User: The target is dihydrofolate reductase from a Nitrosopumilaceae archaeon: MTKVTAYIASSLDGFIAKEDRSVDWLPENAESGYNDFYKSIDTVIIGKVTYEQILTFGKYPYNDKKSLVFTRTNQNTDENIEFLLDVEKFIESGFPGAGENIWLVGGAQIISAFLKNQAIDEIIISFIPVLLGKGIPLFENIENEIKLELIKTKKYDQLIETHYKVLK
The starting design is a 79-residue minibinder: QDEDEEEDKEYRKRMRELLREISKVLRRLQDGDDDDSEEDEEEFRKLVKEFFEVYDKANSSSAWPYWNIFLALVELEDQ

The predicted pose of the binder on its target:
């Protein structure tokens, strides 16, 4: 059974970044469950914009996983990277090319599309102990409320991670 | 063990510094009339390259929040 997980860090009040891009809110010391999470997944899904920006800026960090990149143009395929054109068709077809444990990296538009298609199974949020008041919200464009079931929480120094199952 | 923790603290400190500089360059690219955009784009690329190099050396569990914010910063550039 394929499982799709969104794993994101945010402020306590639900923002992933400030509008002005300042980073003074970042903690000096941080810890998370990321290493254990990353070991548990076999596939990453990334939107075209996020993928292109990562490649423009340096070394691709997910080389040891299967990568599926949503783009309008399917040009060259690298060894571990497959380009996909249609989120709804990909979901409808049963996640072709993906392994069983998918990390939905983002960006926000891909996460929104998967939510709209009821294709996210779990959400993990690493809450940074700060209130931002405004900024880029963690989730946007949710048409109807989505119910969650708390699976577990884990404290990593000053961060708390909450694991939710998405109820469908 | 203490040396590993101090080294990782230095990586985190450098990543915070680089993110501050990246944020400044991105604001200039957004706010400016693009008079110096070629110079700012080159500075942006150099800063991001160093960020990835430091991130690659850092402990991923402690570096995760900086990586997540980096992704958020680059996504804002596209909007």
């Amino acid at each position: 059974m394929t499982k799709v997980t969104a794993y994101i860090a945010s402020s306590l009040d639900g923002f992933i970044a400030k509008e002005d891009r300042s980073v003074d809110w970042l903690p000096e010391n941080a810890e998370s469950g990321y290493n254990d999470f990353y070991k548990s997944i076999d596939t990453v899904i990334i939107g075209k914009v996020t993928y292109e920006q990562i490649l423009t800026f340096g070394k691709y960090p997910y080389n040891d996983k299967k990568s599926l990149v949503f783009t309008r143009t399917n040009q060259n395929t690298d060894e571990n990277i497959e380009f996909l054109l249609d989120v709804e068709k990909f979901i409808e077809s049963g996640f072709p090319g993906a392994g069983e444990n998918i990390w939905l990296v983002g960006g926000a538009q891909i996460i929104s599309a998967f939510l709209k298609n009821q294709a996210i199974d779990e959400i993990i949020i690493s809450f940074i102990p700060v209130l931002l008041g405004k900024g880029i919200p963690l989730f946007e464009n949710i048409e109807n409320e989505i119910k969650l079931e708390l699976i577990k929480t884990k404290k990593y120094d000053q961060l708390i991670e909450t694991h939710y199952k998405v109820l469908k | 063990q203490d040396e590993d923790e101090e080294e990782d603290k230095e990586y985190r400190k450098r990543m915070r510094e680089l993110l501050r500089e990246i944020s400044k360059v991105l604001r200039r690219l957004q706010d400016g009339d693009d008079d110096d955009s070629e110079e700012d784009e080159e500075e942006f690329r150099k800063l991001v390259k160093e960020f990835f190099e430091v991130y690659d050396k850092a402990n991923s569990s402690s570096a995760w929040p900086y990586w997540n914010i980096f992704l958020a910063l680059v996504e804002l550039e596209d909007q």
Where does it sit?

Expert: Every structure and binding verdict here is computed from a model, not measured. The binder's third helix lies in a cleft lined by target I16, L26, Y34, I54 and W103. Its first helix follows the target loop from D20 to N29, and its second covers target F57.

User: Each candidate mutates the incumbent, the best binder so far. Binder S60, in the third helix, rests against target Y34. What happens to binding with S60G?

Expert: It is predicted to go up, and G60 is kept. Glycine only grazes target Y34 and N35, but binder N59 and the S61 backbone gain hydrogen bonds to that N35. Removing the side chain may let these neighbors settle closer.

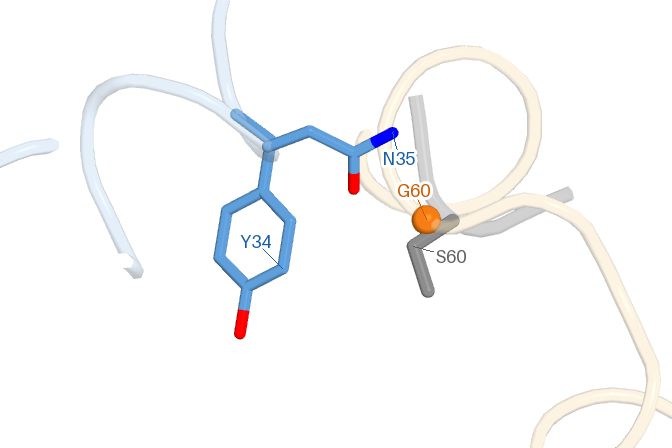
S60G beside target Y34 and N35, with the old side chain gray, the new residue orange and target residues blue. In every panel, a dashed line is a polar contact in that particular model; the text follows the consensus of the predictions, so the two can differ.

User: Does G60D, at that lightly touching position, strengthen the binder's hold?

Expert: No, predicted binding weakens, so G60 stays. The aspartate cannot be placed reliably, leaving no contacts to interpret. The spot may need glycine's small size or backbone freedom.

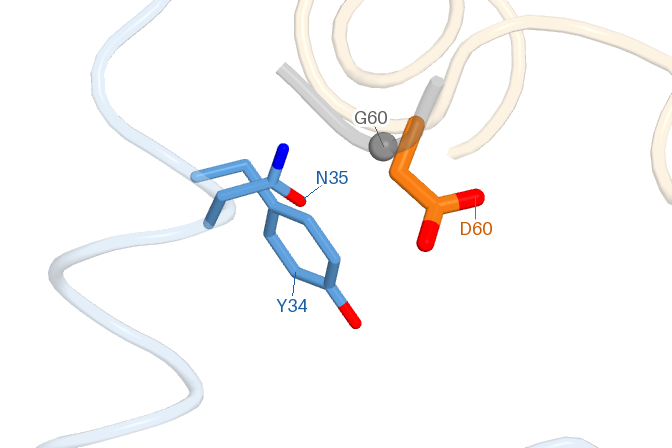
G60D beside target Y34 and N35.

User: Binder V48, in the second helix, touches target F57, while binder S61 hydrogen-bonds to target S32 and N35. What is the effect of V48G with S61N?

Expert: Positive, by prediction, and both carry forward. N61 still holds those target residues and adds a bond to the backbone of target Y34. G48 nearly leaves target F57, which binder F70 now meets, and binder D56 loses a salt bridge to target K59. The longer amide may suit the exposed backbone, but neither mutation can be credited alone.

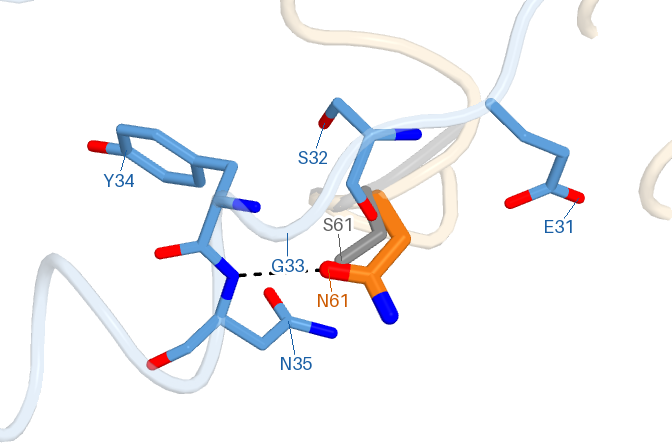
S61N with target E31 through N35.

User: Binder R45, in the second helix, just brushes target F57. Rate R45Q as positive, negative or null for affinity.

Expert: Null is the prediction, so the incumbent stands. Q45 hydrogen-bonds to target T56, while binder D78 loses its bond to target Q53, possibly an even trade.

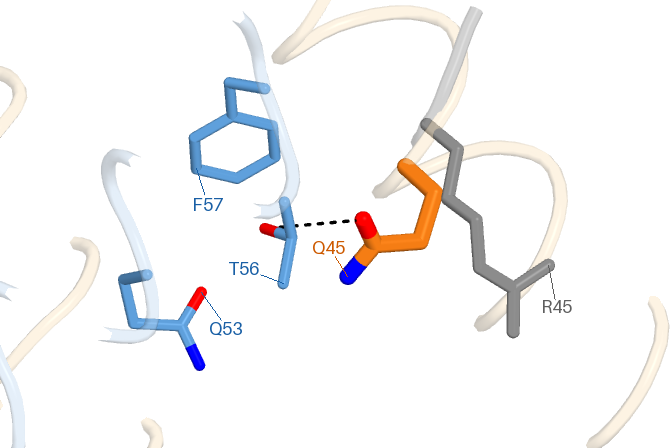
R45Q near target Q53, T56 and F57.

User: Binder R16, in the first helix, lies against target E28 and bonds to its backbone. Before I order R16K, does it hurt binding?

Expert: No, it is modeled as essentially neutral, and R16 remains. Lysine moves the packing and backbone bond to target L26, which seems to serve equally well.

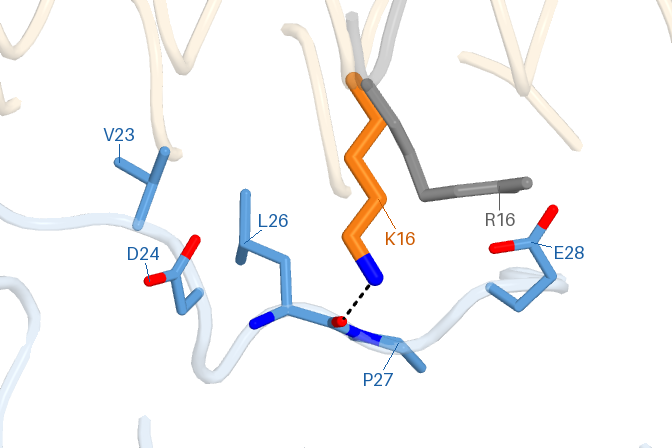
R16K near target L26, P27 and E28.

User: Binder D78, at the end of the third helix, touches target V49 and bonds to target Q53. Does D78N give the target a stronger partner than the incumbent?

Expert: Yes, a stronger one is predicted, and N78 is adopted. It retains both contacts and also packs against target Q53. A neutral amide may be easier to bury beside a valine than a charged carboxylate. Elsewhere, binder Q30 shifts its hydrogen bond from target R21 to the target E19 backbone.

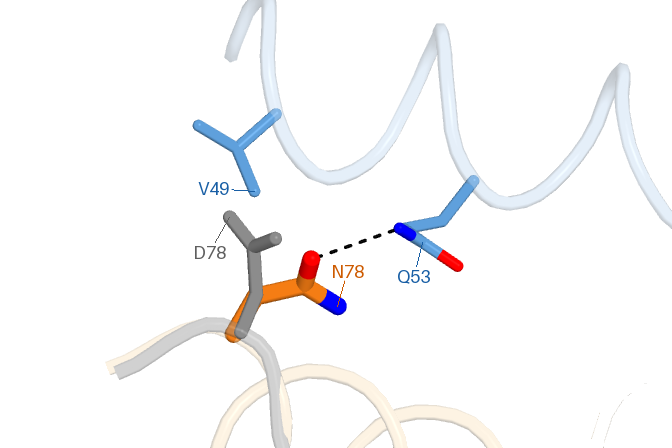
D78N with target V49 and Q53.

User: Nearby, binder L76 nestles against target R21 and I136. What happens to binding with L76E?

Expert: It is expected to go down, so L76 stays. E76 touches the same residues and bonds to target R21 through its backbone, but forms no salt bridge, and binder Q30 loses its hold on that loop. Placing a charge against hydrophobic target I136 is probably costly.

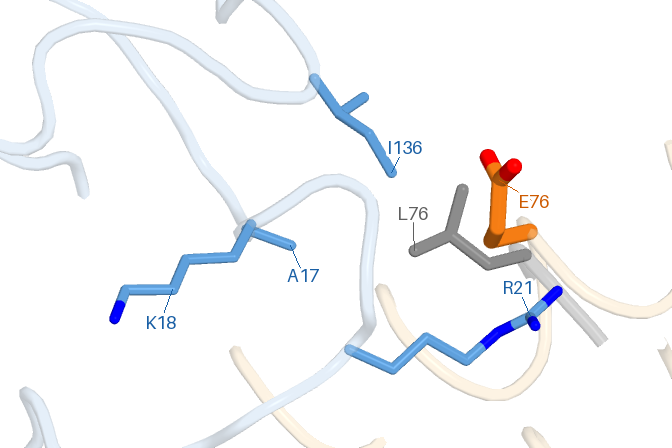
L76E near target R21 and I136.

User: Binder R16 still holds target E28, and D56, in the binder's second helix, has no steady partner. Does R16K with D56H tighten the grip?

Expert: No, predicted binding stays roughly where it is, and neither is kept. K16 makes a salt bridge with target E28, and H56 meets target P61. These contacts may be too exposed to add much.

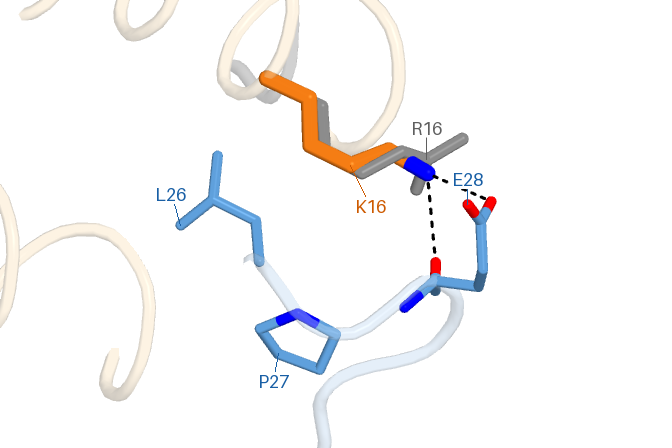
R16K beside target L26, P27 and E28.

User: Binder R45 still skims target F57. With N78 in place, what is the effect of R45Q?

Expert: Neutral, as computed, leaving the incumbent unchanged. The bond to target T56 appears again, perhaps offset by lost packing of binder V74 on target F57 and binder N78 on target Q53.

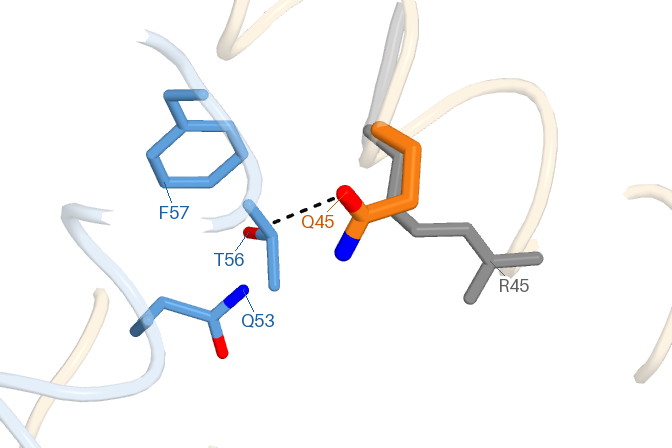
R45Q with target Q53, T56 and F57.

User: Binder Q30, in the first helix, bonds to the target E19 backbone and leans on target R21. How does Q30M rate for affinity?

Expert: Null, by prediction, so Q30 remains. Methionine gives up the hydrogen bond and lies along target D20 and R21, where packing apparently compensates.

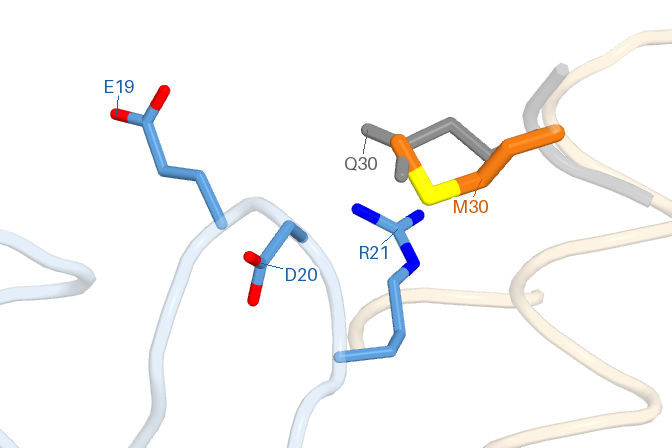
Q30M beside target E19, D20 and R21.

User: In the third helix, binder I69 contacts target W25, L26 and I128, while binder E77 hardly reaches target R21. Before I order I69Q with E77Y, does the pair hurt binding?

Expert: No, it is predicted to help, and both join the incumbent. Q69 keeps target W25 and L26 and swaps target I128 for V23. Y77 packs against target Q53, and the binder's first helix gains bonds to target N29 and the S22 backbone. Glutamine may suit the loop's edge while tyrosine supplies a broad surface, though their contributions cannot be separated.

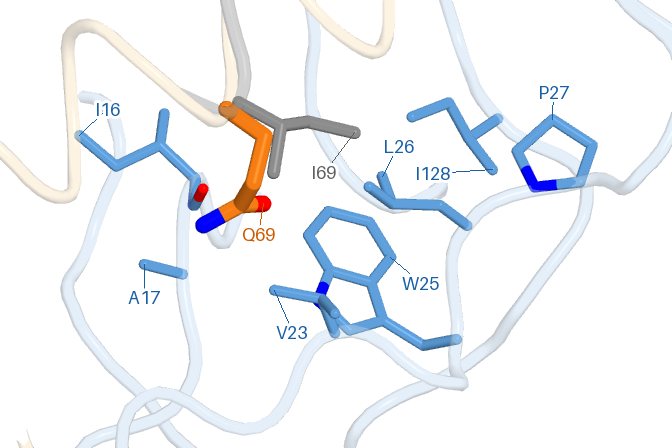
I69Q among target V23, W25, L26 and I128.

User: Binder R45 grazes target F57, binder F52 covers target I54, F57, G58 and P61, and binder V74 meets target T50 and Q53. Do R45Q, F52M and V74I together make a stronger partner?

Expert: Yes, according to the prediction, and all three are kept. Each new side chain packs against target F57, and Q45 also bonds to target T56. M52 covers less than the phenylalanine, while binder W67 gains packing on target I54 and Y62, so flexible methionine may be making room. R45Q alone is neutral in earlier candidates, which suggests the gain needs at least one of its companions.

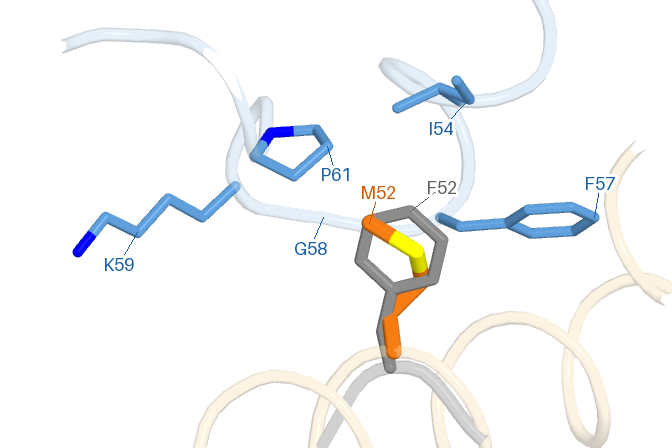
F52M near target I54, F57 and P61.

User: Binder K49, in the second helix, also lies on target F57. What happens to binding with K49Q?

Expert: It is expected to stay put, and K49 is retained. Glutamine touches the same ring, suggesting that this contact does not depend on charge.

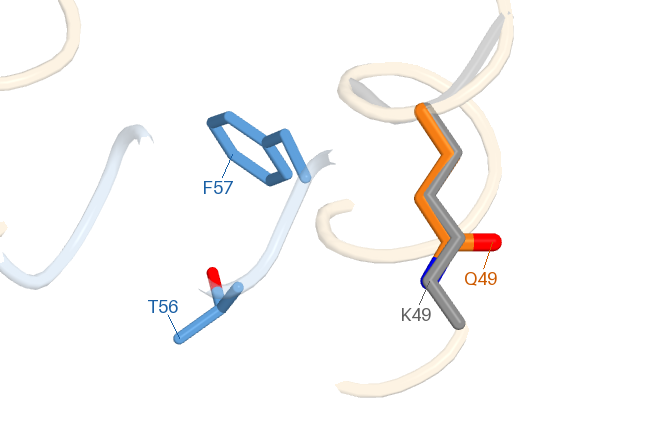
K49Q beside target T56 and F57.

User: Binder N59, in the loop before the third helix, bonds to target N35. Does N59D strengthen the hold when paired with K49Q at target F57?

Expert: No, modeled binding is about the same, and neither is adopted. Q49 adds a bond to the target T56 backbone. D59 keeps its bond but sits near the like charge of target E31, which may cancel any benefit.

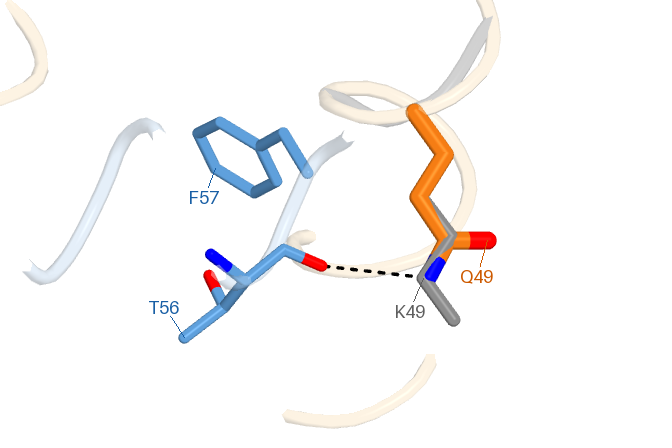
K49Q with target T56 and F57.

User: Binder R16 now simply rests on target E28. Binder W64, in the third helix, sits among target Y7, I8, S32, Y34 and W103 and bonds to target S126. What does R16K with W64Q do to binding?

Expert: Neutral is the prediction, so the incumbent holds. Q64 keeps only target Y34, while K16 gains contacts with target D24 and L26 and a salt bridge to target E28. Lysine might compensate, but it brings no gain in earlier candidates, so the contacts do not explain why losing the large ring is tolerated.

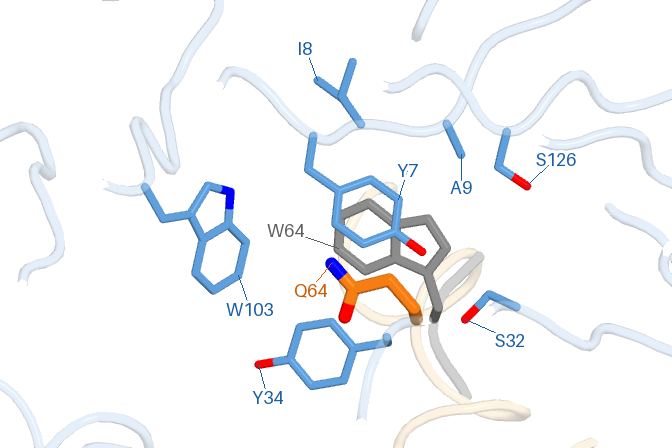
W64Q among target Y7, Y34, W103 and S126.

User: Binder R16 touches target E28, and binder D56 still lacks a stable contact. Before I order R16K with D56H on this incumbent, does binding suffer?

Expert: No, the computed effect is essentially neutral, and both are left out. K16 bonds to the backbone of target D24 and L26 and pairs with target E28, while H56 bonds to the target K59 backbone. Binder S23 loses its bond to target R21 and binder Q69 leaves target W25, possibly balancing the gains.

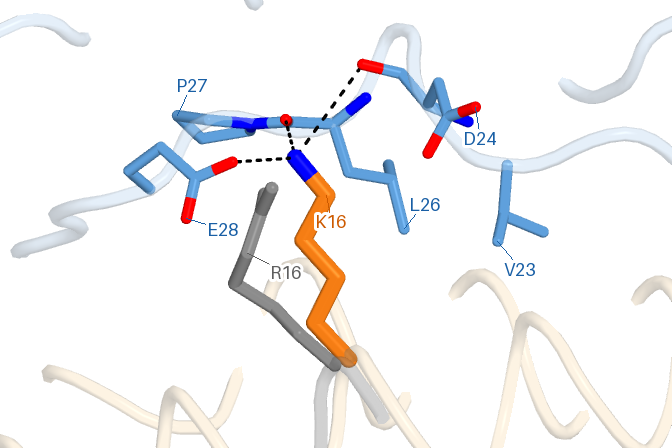
R16K near target D24, L26 and E28.

User: Binder V54, in the second helix, has no lasting target contact. Does V54A, with R16K beside target E28, give a stronger partner?

Expert: No, an equivalent one is predicted, and nothing carries forward. A54 likewise makes no steady contact, which probably explains its tolerance. K16 again engages target L26 and E28 without evident benefit.

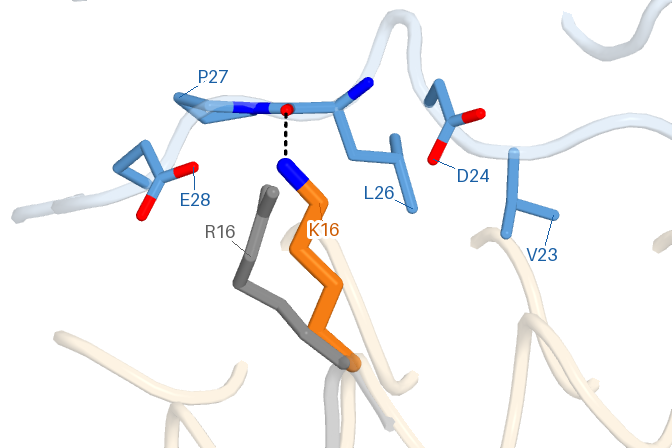
R16K alongside target D24, L26 and E28.

User: In the first helix, binder R16 touches target E28 and binder L19 touches target V23, while binder W64 fills the pocket by target W103. Rate R16H, L19Y and W64I together for affinity.

Expert: Negative, with a large predicted loss, so the incumbent stays. H16 still reaches the loop, but Y19 leaves target V23 and scarcely meets target W25. I64 keeps target Y7, Y34 and W103 while losing target I8, S32 and S126. Binder R20 also loses its salt bridge to target D24, and binder S23 its bond to target R21. Since the W64Q candidate is tolerated, bulky tyrosine disturbing the first helix is a plausible cause, but no mutation is isolated.

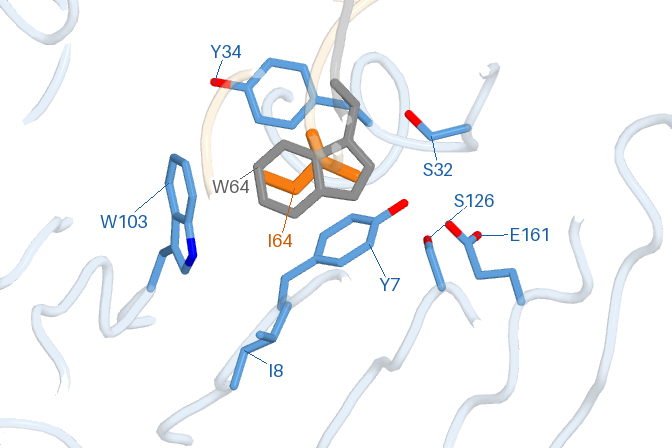
W64I among target Y7, Y34, W103 and S126.

User: Which design comes out best, and what does this target want?

Expert: The best carries R45Q, V48G, F52M, S60G, S61N, I69Q, V74I, E77Y and D78N. Its interface is confidently modeled, and it is predicted to bind far better than the start: QDEDEEEDKEYRKRMRELLREISKVLRRLQDGDDDDSEEDEEEFQKLGKEFMEVYDKANGNSAWPYWNQFLALIELYNQ

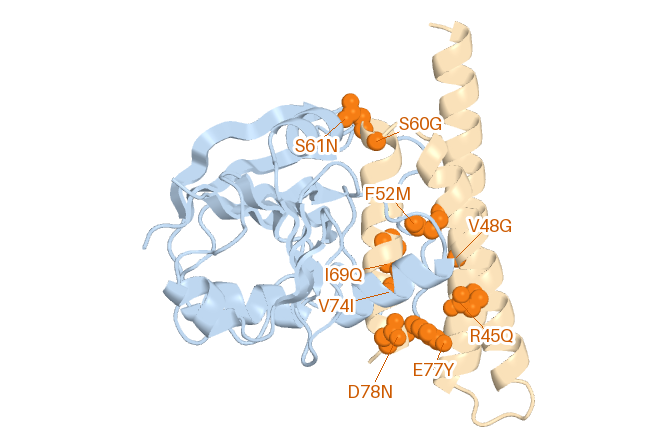
The final complex, with the target pale blue, the binder pale orange and side chains that differ from the start as orange spheres.

The predictions favor a third helix that fills the cleft with binder W64, Y66 and W67, although W64 can give way to glutamine alongside R16K. The clearest single gains are tiny G60 beside target Y34 and N35, and neutral N78 beside target V49 and Q53.

In combinations, they favor binder N61 bonding to target backbone, binder Q69 and Y77 along the cleft, and binder Q45, M52 and I74 surrounding target F57. Along the target loop, they support keeping binder L19 on target V23 and binder R20 paired with target D24.

They disfavor acidic residues at binder positions 60 and 76, where glycine and hydrophobic leucine fare better, and especially the combination of R16H, L19Y and W64I. Extra polar contacts from binder positions 16, 49 and 56 bring no clear predicted gain in the candidates tried.